# Substitutions in a nanobody against bacterial alpha-amylase

The target is a bacterial alpha-amylase.

Target sequence: MSGLSLRATDLLRTQVGKLPAEAREEARKVLDLESRIAYILRSFLARRINTTRIRVHGDYHLGQVLYTGHDFVIIDFEGEPTRTLYERRLKRLAMRDVAGMLRSFSYASQAALRSQEAAKLPGLQAWARFWVDSVSAVFLKSYLATAGNASWVPQNQDDLELQLTTMLLEKALYELRYELNLRPDWVRIPLRGILDLVVPA

Starting nanobody, numbered sequentially along the chain: QVQLVESGGGLVRTGGSLRLSCAASGSLFFFYAEKWYRQAPGLQREWIATIAGDGRVEYASSVEGRFTGSRENEETVYLYLNNLEPEDTAVYYCEVTGRWFGKSYWGQGTQVTVSS

The predicted pose of the binder on its target:
């Protein structure tokens, strides 16, 4: 975990000068917080949380579900929602896969914005943030209602907060390294994800 | 389990100063932003400062200019109370809120008493 943080921030440091101005500002903030990032990751390692490995569908992501304004459903072959299949799949998600899904909401929102006119972007960013927060809350509520008593889900809310935030941070750092290497014009997504986790409003 | 411990309260005269500290124990992961509140007898809790993870501090107008917050490290923040007045007499609390589920974690408080 601290090795992942070091590699991601080291790579970011070497590339910050090449980034667009807005991404550069966010990148410098992340670099200024490197010790806090490392500290959060080390705190998770120092704490034992009861987790059990389960079989998961490695492709459980936003493309397989539809947000209906109140809940999530899986879209079947004919495009019809199926709440029971959605609930059965939720019961099998590990917390790491939950973190991956939440990160996918952030990516979906920003991918949608990339097709929009620049003049509209400031208002759309606020709306995208509201959307991500809203669907994330609904998804988490559904997950806990369905799988909250599973042996791999922490029963103590302190542990649940720690595990979820750590796994989101790990995932965002992985995304940052991935985008820096392969899609540098996408790096603002993981940069914002990291900042949201370590500098909460 | 996250636990917060405030310290540094005491009895001081008007115009005096105190340094309060909030130290976390157990898991420190819930410290996104540490908040300071105070509660005088018979009154509602009043927010007075927020110390962000990057060290920036916001203040309530009632204490701005007299109180200074700072972050020592990932486990400890300080609140410096300067030019204290009898109206500042209260129990001072630190608090953090969990990001995903909204649970607040509070310390037991530290008493500040300002005499004339």
């Amino acid at each position: 975990m601290s090795g992942l943080s070091l590699r991601a921030t080291d790579l970011l440091r070497t590339q910050v000068g090449k980034l667009p101005a807005e991404a550069r500002e966010e990148a410098r903030k992340v670099l200024d917080l490197e010790s806090r990032i490392a500290y959060i990751l080390r705190s998770f390692l120092a704490r034992r949380i009861n987790t059990t490995r389960i079989r998961v569908h490695g492709d459980y992501h936003l493309g397989q579900v539809l947000y209906t304004g109140h809940d999530f459903v899986i879209i079947d072959f004919e495009g019809e929602p199926t709440r029971t299949l959605y609930e059965r799949r939720l019961k099998r998600l590990a917390m790491r896969d939950v973190a991956g899904m939440l990160r996918s909401f952030s990516y979906a929102s920003q991918a949608a914005l990339r097709s929009q006119e620049a003049a509209k972007l400031p208002g759309l960013q606020a709306w995208a943030r509201f959307w991500v927060d809203s669907v994330s809350a609904v998804f988490l509520k559904s997950y806990l209602a369905t799988a909250g008593n599973a042996s791999w889900v922490p029963q103590n809310q302190d542990d649940l907060e720690l595990q979820l935030t750590t796994m989101l941070l790990e995932k965002a750092l992985y995304e940052l390294r991935y985008e820096l290497n392969l899609r540098p014009d996408w790096v603002r997504i993981p940069l914002r994800g990291i900042l949201d986790l370590v500098v909460p409003a | 389990q996250v636990q917060l411990v405030e310290s540094g309260g005491g009895l001081v005269r008007t115009g005096g100063s105190l340094r309060l500290s909030c130290a976390a124990s157990g898991s420190l992961f819930f410290f996104y932003a540490e908040k300071w509140y105070r509660q005088a007898p018979g009154l509602q809790r009043e927010w007075i400062a927020t110390i962000a993870g990057d060290g920036r501090v916001e203040y309530a107008s009632s204490v701005e200019g007299r109180f200074t917050g700072s972050r020592e490290n990932e486990e400890t923040v300080y609140l410096y109370l300067n030019n204290l007045e009898p109206e500042d007499t209260a129990v001072y609390y630190c608090e953090v809120t969990g990001r995903w589920f909204g649970k607040s974690y509070w310390g037991q408080g530290t008493q500040v008493t300002v005499s004339s």

All structures and binding effects described here are computed predictions, not measurements.

## Step 1: W100K

Judged against the starting design, the predicted effect of W100K is a reduction in binding. Trp100, in the binder's CDR3 loop, lies against target Leu140, Glu161, Leu164 and Leu168 and hydrogen-bonds to Thr165. The lysine variant has no reliable pose, but a charged tip is presumably a poor match for these leucines. The starting design remains the current lead.

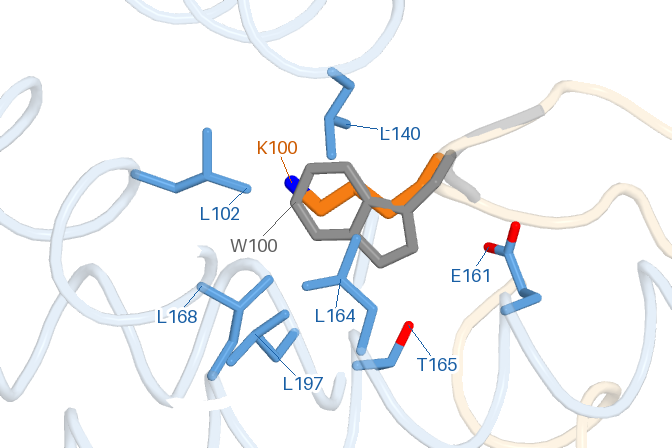
W100K among target Leu140, Leu164, Thr165 and Leu168, with the old side chain gray, the new one orange and target residues blue. The close-ups each come from a single predicted structure, whose polar contacts are dashed; the text counts only contacts that most of the models share.

## Step 2: F101G

With F101G, the computed verdict is weaker binding. In the binder's CDR3, Phe101 covers target Leu144, Gln157, Leu160, Glu161 and Leu164. The variant cannot be placed with confidence. Glycine probably leaves this partly hydrophobic patch bare and loosens the loop, and the substitution is dropped.

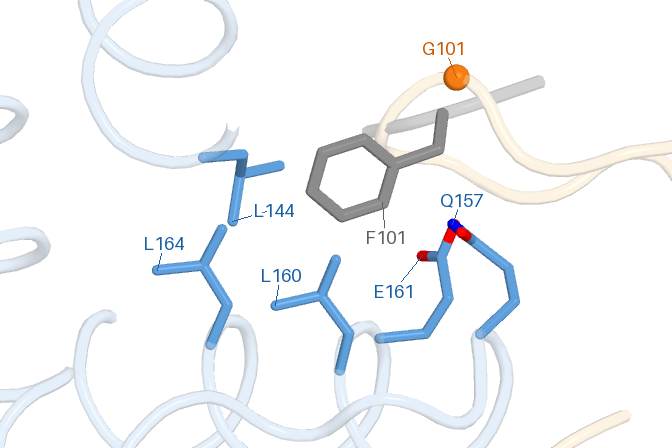
F101G beside target Leu144, Gln157, Leu160 and Leu164.

## Step 3: G98E

The G98E variant is probably a much worse binder. Gly98 of the binder's CDR3 only grazes target Glu161. No dependable pose emerges for the variant, but glutamate would bring bulk and negative charge near an acidic residue, and it may also strain the loop. Glycine stays.

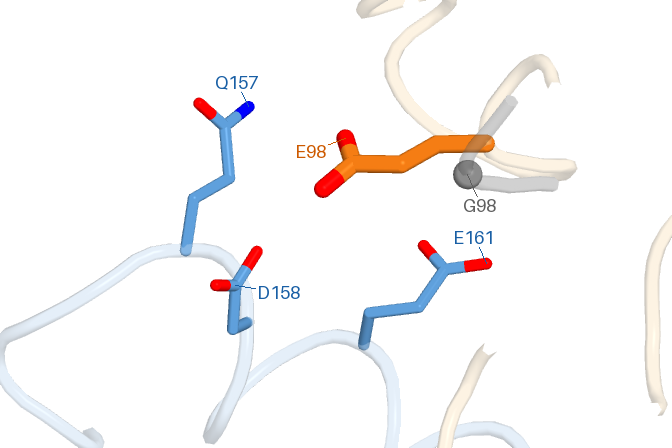
G98E near target Gln157, Asp158 and Glu161.

## Step 4: F31D

F31D is predicted to impair binding. Phe31, in the binder's CDR1, hydrogen-bonds through its backbone to target Arg36. Aspartate could do the same in principle, and the variant's pose is uncertain, so the contacts do not explain the loss. The current lead is unchanged.

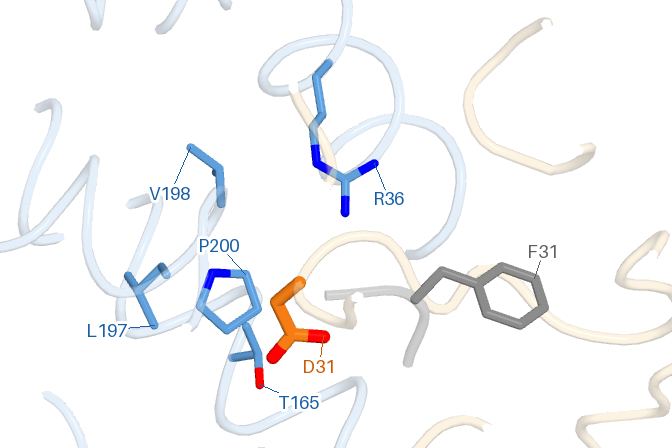
The F31D variant laid onto the earlier pose, near target Arg36, Thr165, Leu197 and Pro200.

## Step 5: F30Y+F101L

The predicted affinity of F30Y+F101L comes out ahead, making this variant the current lead. In CDR1, binder Tyr30 keeps phenylalanine's contacts with target Asp158 and Glu161, adds Leu162 and Thr165, and hydrogen-bonds to Arg47, as its new hydroxyl allows. In CDR3, binder Leu101 retains target Gln157, Leu160 and Glu161 but gives up Leu144 and Leu164.

The pose also shifts. Binder Gly53 and Arg99 gain hydrogen bonds to the backbones of target Pro200 and Leu197, respectively, and binder Arg71 moves away from the like charge of target Arg36. Binder Tyr32 leaves target Pro200, and binder Glu75 loses its hydrogen bond to target Tyr39. Because the substitutions arrive together, neither can be credited alone.

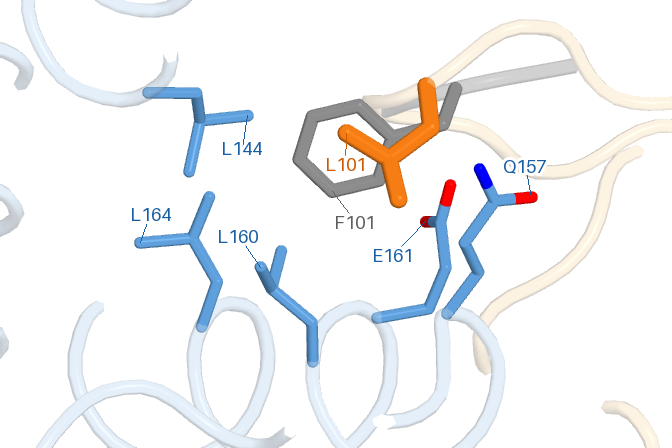
F101L beside target Leu144, Gln157, Leu160, Glu161 and Leu164.

## Step 6: S27D

Against the current lead, the modelled effect of S27D is a reduction in binding. Ser27 of the binder's CDR1 rests on target Tyr39, whereas aspartate hydrogen-bonds to target Ser43 and forms a salt bridge with Arg47. However, the recently gained bonds of binder Gly53 and Arg99 disappear, and binder Arg71 again approaches target Arg36. An attractive local pairing seems to cost more elsewhere, so serine stays.

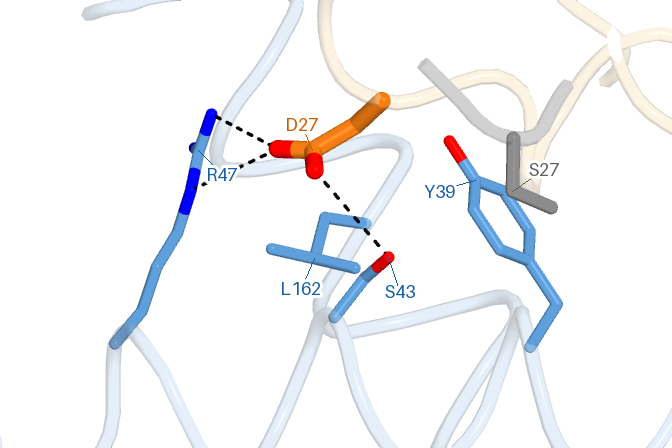
S27D near target Tyr39, Ser43 and Arg47, with the old binder laid onto the new pose.

## Step 7: F29L+L101V

For F29L+L101V, the computed verdict is worse binding. Phe29 of the binder's CDR1 spans target Ile40, Ser43, Leu162 and Thr165, of which leucine keeps only Ile40. Binder Val101 retains the backbone hydrogen bond to target Glu161 but no longer packs against it, and binder Gly53 loses its bond to target Pro200. Either smaller side chain may leave too much space unfilled, and neither is kept.

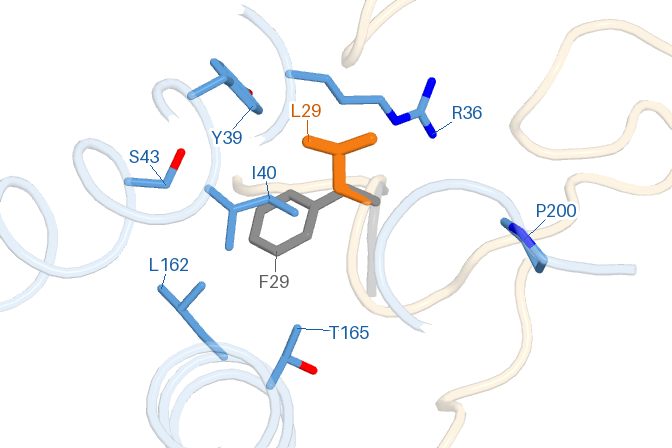
F29L near target Ile40, Ser43, Leu162 and Thr165.

## Step 8: A33V

The A33V variant is expected to be a worse binder. The backbone of Ala33, in the binder's CDR1, hydrogen-bonds to that of target Ala201. Valine loses this bond and merely brushes target Pro200, whose bond to binder Gly53 also goes. The branched side chain may hinder the close approach that backbone pairing needs. Alanine stays.

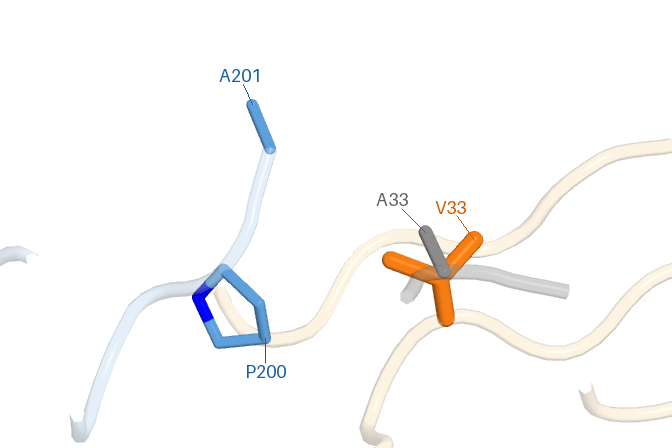
A33V beside target Pro200 and Ala201.

## Step 9: W100M

W100M is predicted to impair binding. Binder Met100 still meets target Glu161, Leu164 and Leu168, but lacks tryptophan's contact with Leu140 and its hydrogen bond to Thr165. Hydrophobicity alone appears insufficient here: the indole ring offers both a broad surface and an NH donor. Tryptophan is retained.

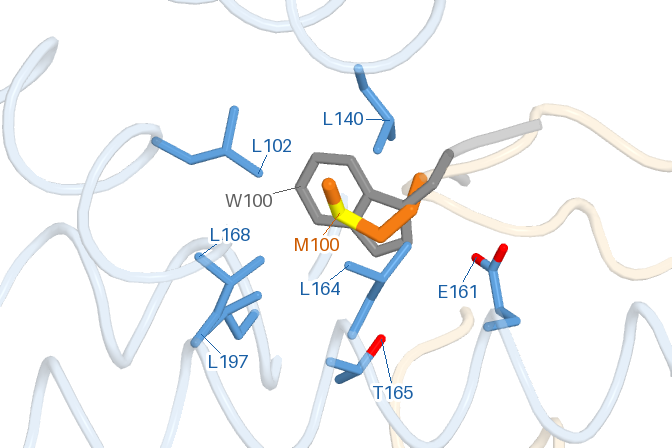
W100M among target Leu140, Leu164, Thr165 and Leu168.

## Step 10: F31Y

The computed affinity of the F31Y variant comes out ahead. Going into this step, binder Phe31 only skims target Asp158 and Pro200. Tyrosine settles against target Asp158 and hydrogen-bonds to it, which suggests that the hydroxyl gives an underused ring a polar partner. This variant becomes the current lead.

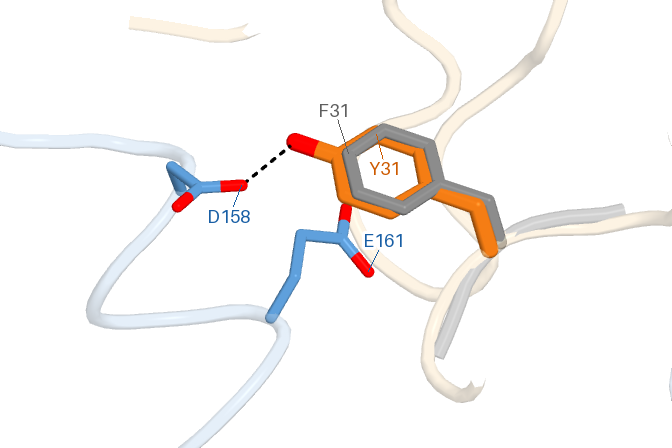
F31Y beside target Asp158 and Glu161.

## Step 11: A33S

The predicted effect of A33S is a large reduction in binding. Binder Ala33 now sits against target Pro200, while serine hardly reaches Pro200 or Ala201, and binder Gly53 again loses its backbone bond. A methyl group plausibly suits the nonpolar proline ring better than a hydroxyl does. Together with A33V, this points to a side chain that is both small and nonpolar, and alanine stays.

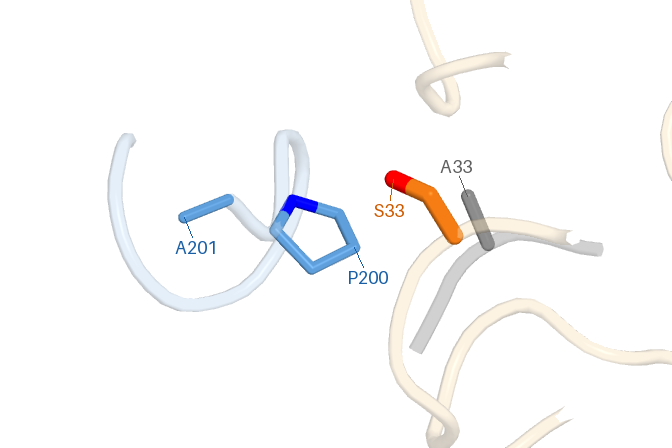
A33S beside target Pro200 and Ala201.

## Step 12: L101N

With L101N, the modelled verdict is far weaker binding. Binder Leu101 lies along target Gln157, Leu160 and Glu161, and the variant has no trustworthy pose. Asparagine is roughly leucine's shape, so its polarity is the likely problem next to target Leu160. Leucine is kept.

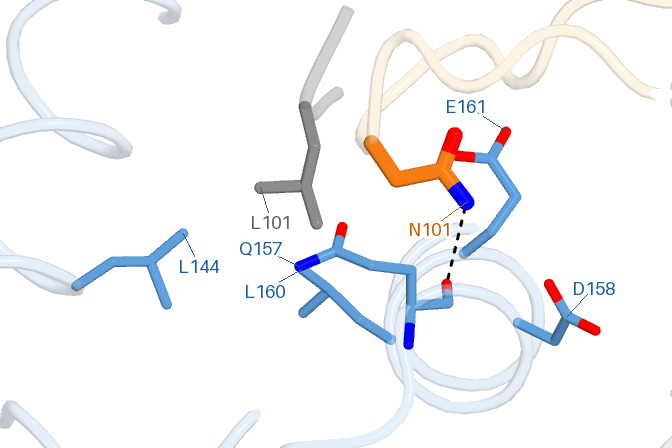
L101N near target Leu144, Gln157, Leu160 and Glu161.

## Step 13: K103G

The K103G variant is expected to be a much worse binder. Lys103 of the binder's CDR3 has only a glancing contact with target Gln157, and the variant cannot be placed reliably, so contacts do not explain the size of the loss. Lysine may support the loop's shape or complement the acidic surface nearby, and it stays.

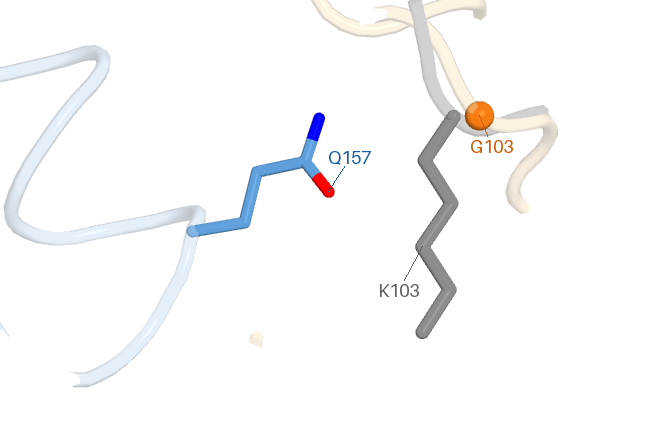
K103G near target Gln157.

## Step 14: F29W

F29W is predicted to improve binding greatly. Binder Phe29 touches target Ile40, Ser43 and Leu162 at this stage, and tryptophan keeps Ile40 and Leu162 while trading Ser43 for Thr165. Elsewhere, binder Trp100 gains target Leu102, and binder Ser27 leaves target Tyr39. The larger ring probably fills the space between these helical residues better, consistent with the setback for the pair containing F29L. This variant becomes the current lead.

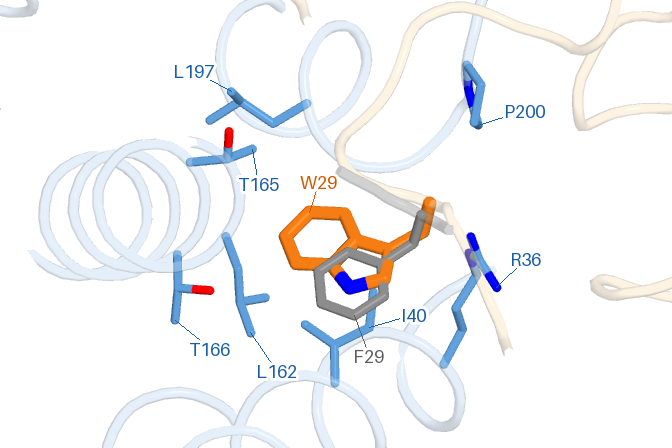
F29W among target Arg36, Ile40, Leu162 and Thr165.

## Step 15: R99F

The predicted affinity of the R99F variant comes out far behind. Arg99 of the binder's CDR3 hydrogen-bonds to the backbones of target Asp196 and Leu197 and leans on the latter. The variant's pose is uncertain, but a phenyl ring cannot donate those bonds, which may account for the drop. Arginine stays.

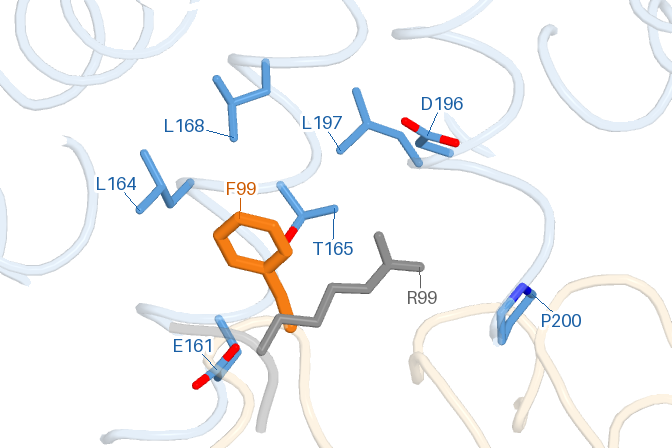
The R99F variant laid onto the earlier pose, near target Glu161, Asp196 and Leu197.

## Step 16: L28I

The computed effect of L28I on binding is about neutral. Neither leucine nor isoleucine makes a lasting contact with the target from this position in the binder's CDR1, so exchanging these similar side chains plausibly matters little. The current lead keeps leucine.

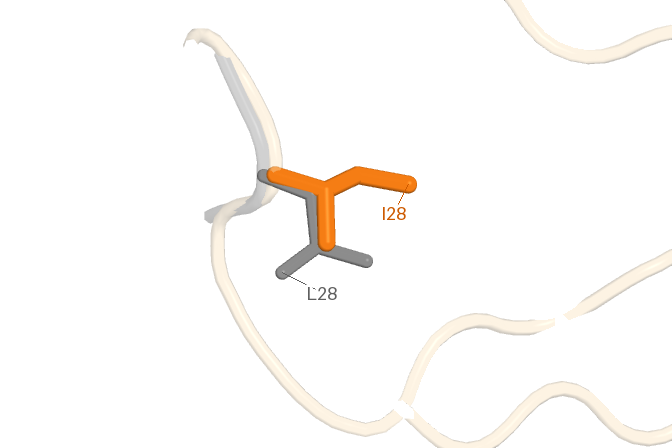
L28I, with no target residue close enough to be drawn.

## Step 17: D54Y

For D54Y, the predicted verdict is much worse binding. Asp54, in the binder's CDR2, rests against target Val199, whereas tyrosine meets target Leu33 and Arg36. Binder Ala33 also loses its packing with target Pro200, and binder Tyr31 with target Glu161. The bulky ring may unsettle the surrounding fit, and aspartate stays.

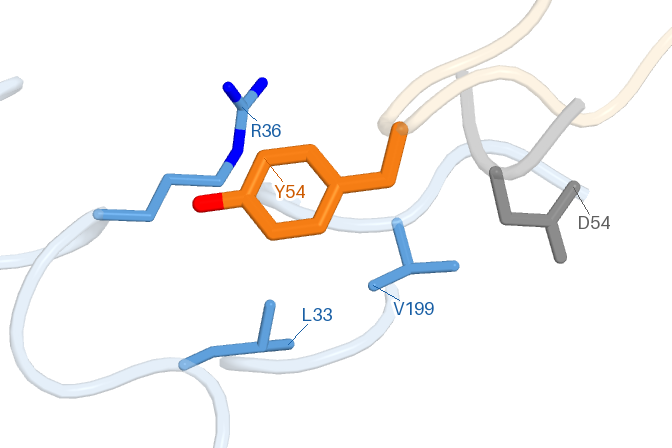
D54Y near target Leu33, Arg36 and Val199.

## Step 18: G98L

The G98L variant is expected to be a much worse binder. Where binder Gly98 scarcely meets the target, leucine presses on target Gln157 and Glu161. Binder Tyr105 gains a hydrogen bond to target Asp158, but binder Tyr30 and Tyr31 stop packing there, and Tyr30 loses its hydrogen bond to that residue. Since glutamate also fares badly, the position probably needs glycine's small size or backbone freedom. The substitution is dropped.

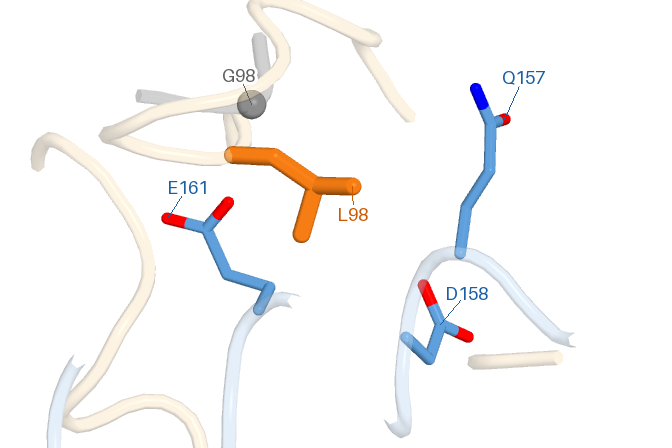
G98L near target Gln157, Asp158 and Glu161.

## The final design: F29W+F30Y+F31Y+F101L

The best design overall carries F29W+F30Y+F31Y+F101L. It is predicted to bind far better than the starting nanobody, and its interface is modelled with confidence.

Final sequence: QVQLVESGGGLVRTGGSLRLSCAASGSLWYYYAEKWYRQAPGLQREWIATIAGDGRVEYASSVEGRFTGSRENEETVYLYLNNLEPEDTAVYYCEVTGRWLGKSYWGQGTQVTVSS

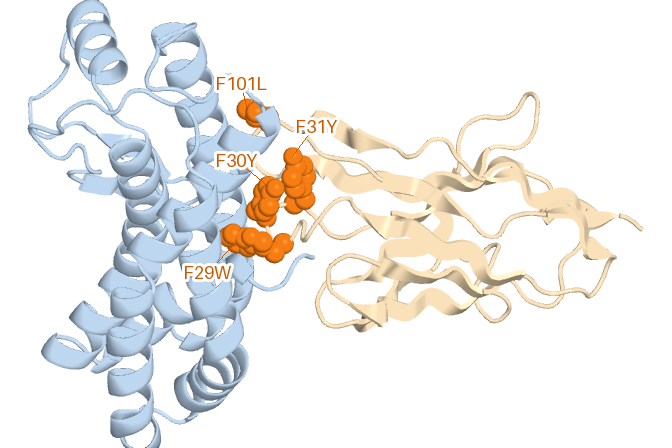
The whole final complex, with the target pale blue, the binder pale orange and the side chains that differ from the start as orange spheres.

## What this target wants from a binder

In the binder's CDR1, the predictions favor large aromatics: tryptophan at 29 against target Ile40, Leu162 and Thr165, and tyrosines at 30 and 31 that hydrogen-bond to target Asp158. In CDR3, they favor arginine at 99 to reach the backbone of target Asp196 and Leu197, tryptophan at 100 for the leucine-rich patch, and a sizeable hydrophobic residue at 101, with the backbone of this stretch bonded to target Glu161. The benefit of binder Tyr30 and Leu101 is shown only as a pair.

The predictions also favor keeping binder Gly98, Ala33, Asp54 and Lys103, along with the backbone pairing to target Pro200 and Ala201. They argue against bulk at binder positions 33, 54 and 98, against polar replacements at 33, 100 and 101, and against new contacts, even salt bridges, that come at the expense of the existing hydrogen bonds and packing.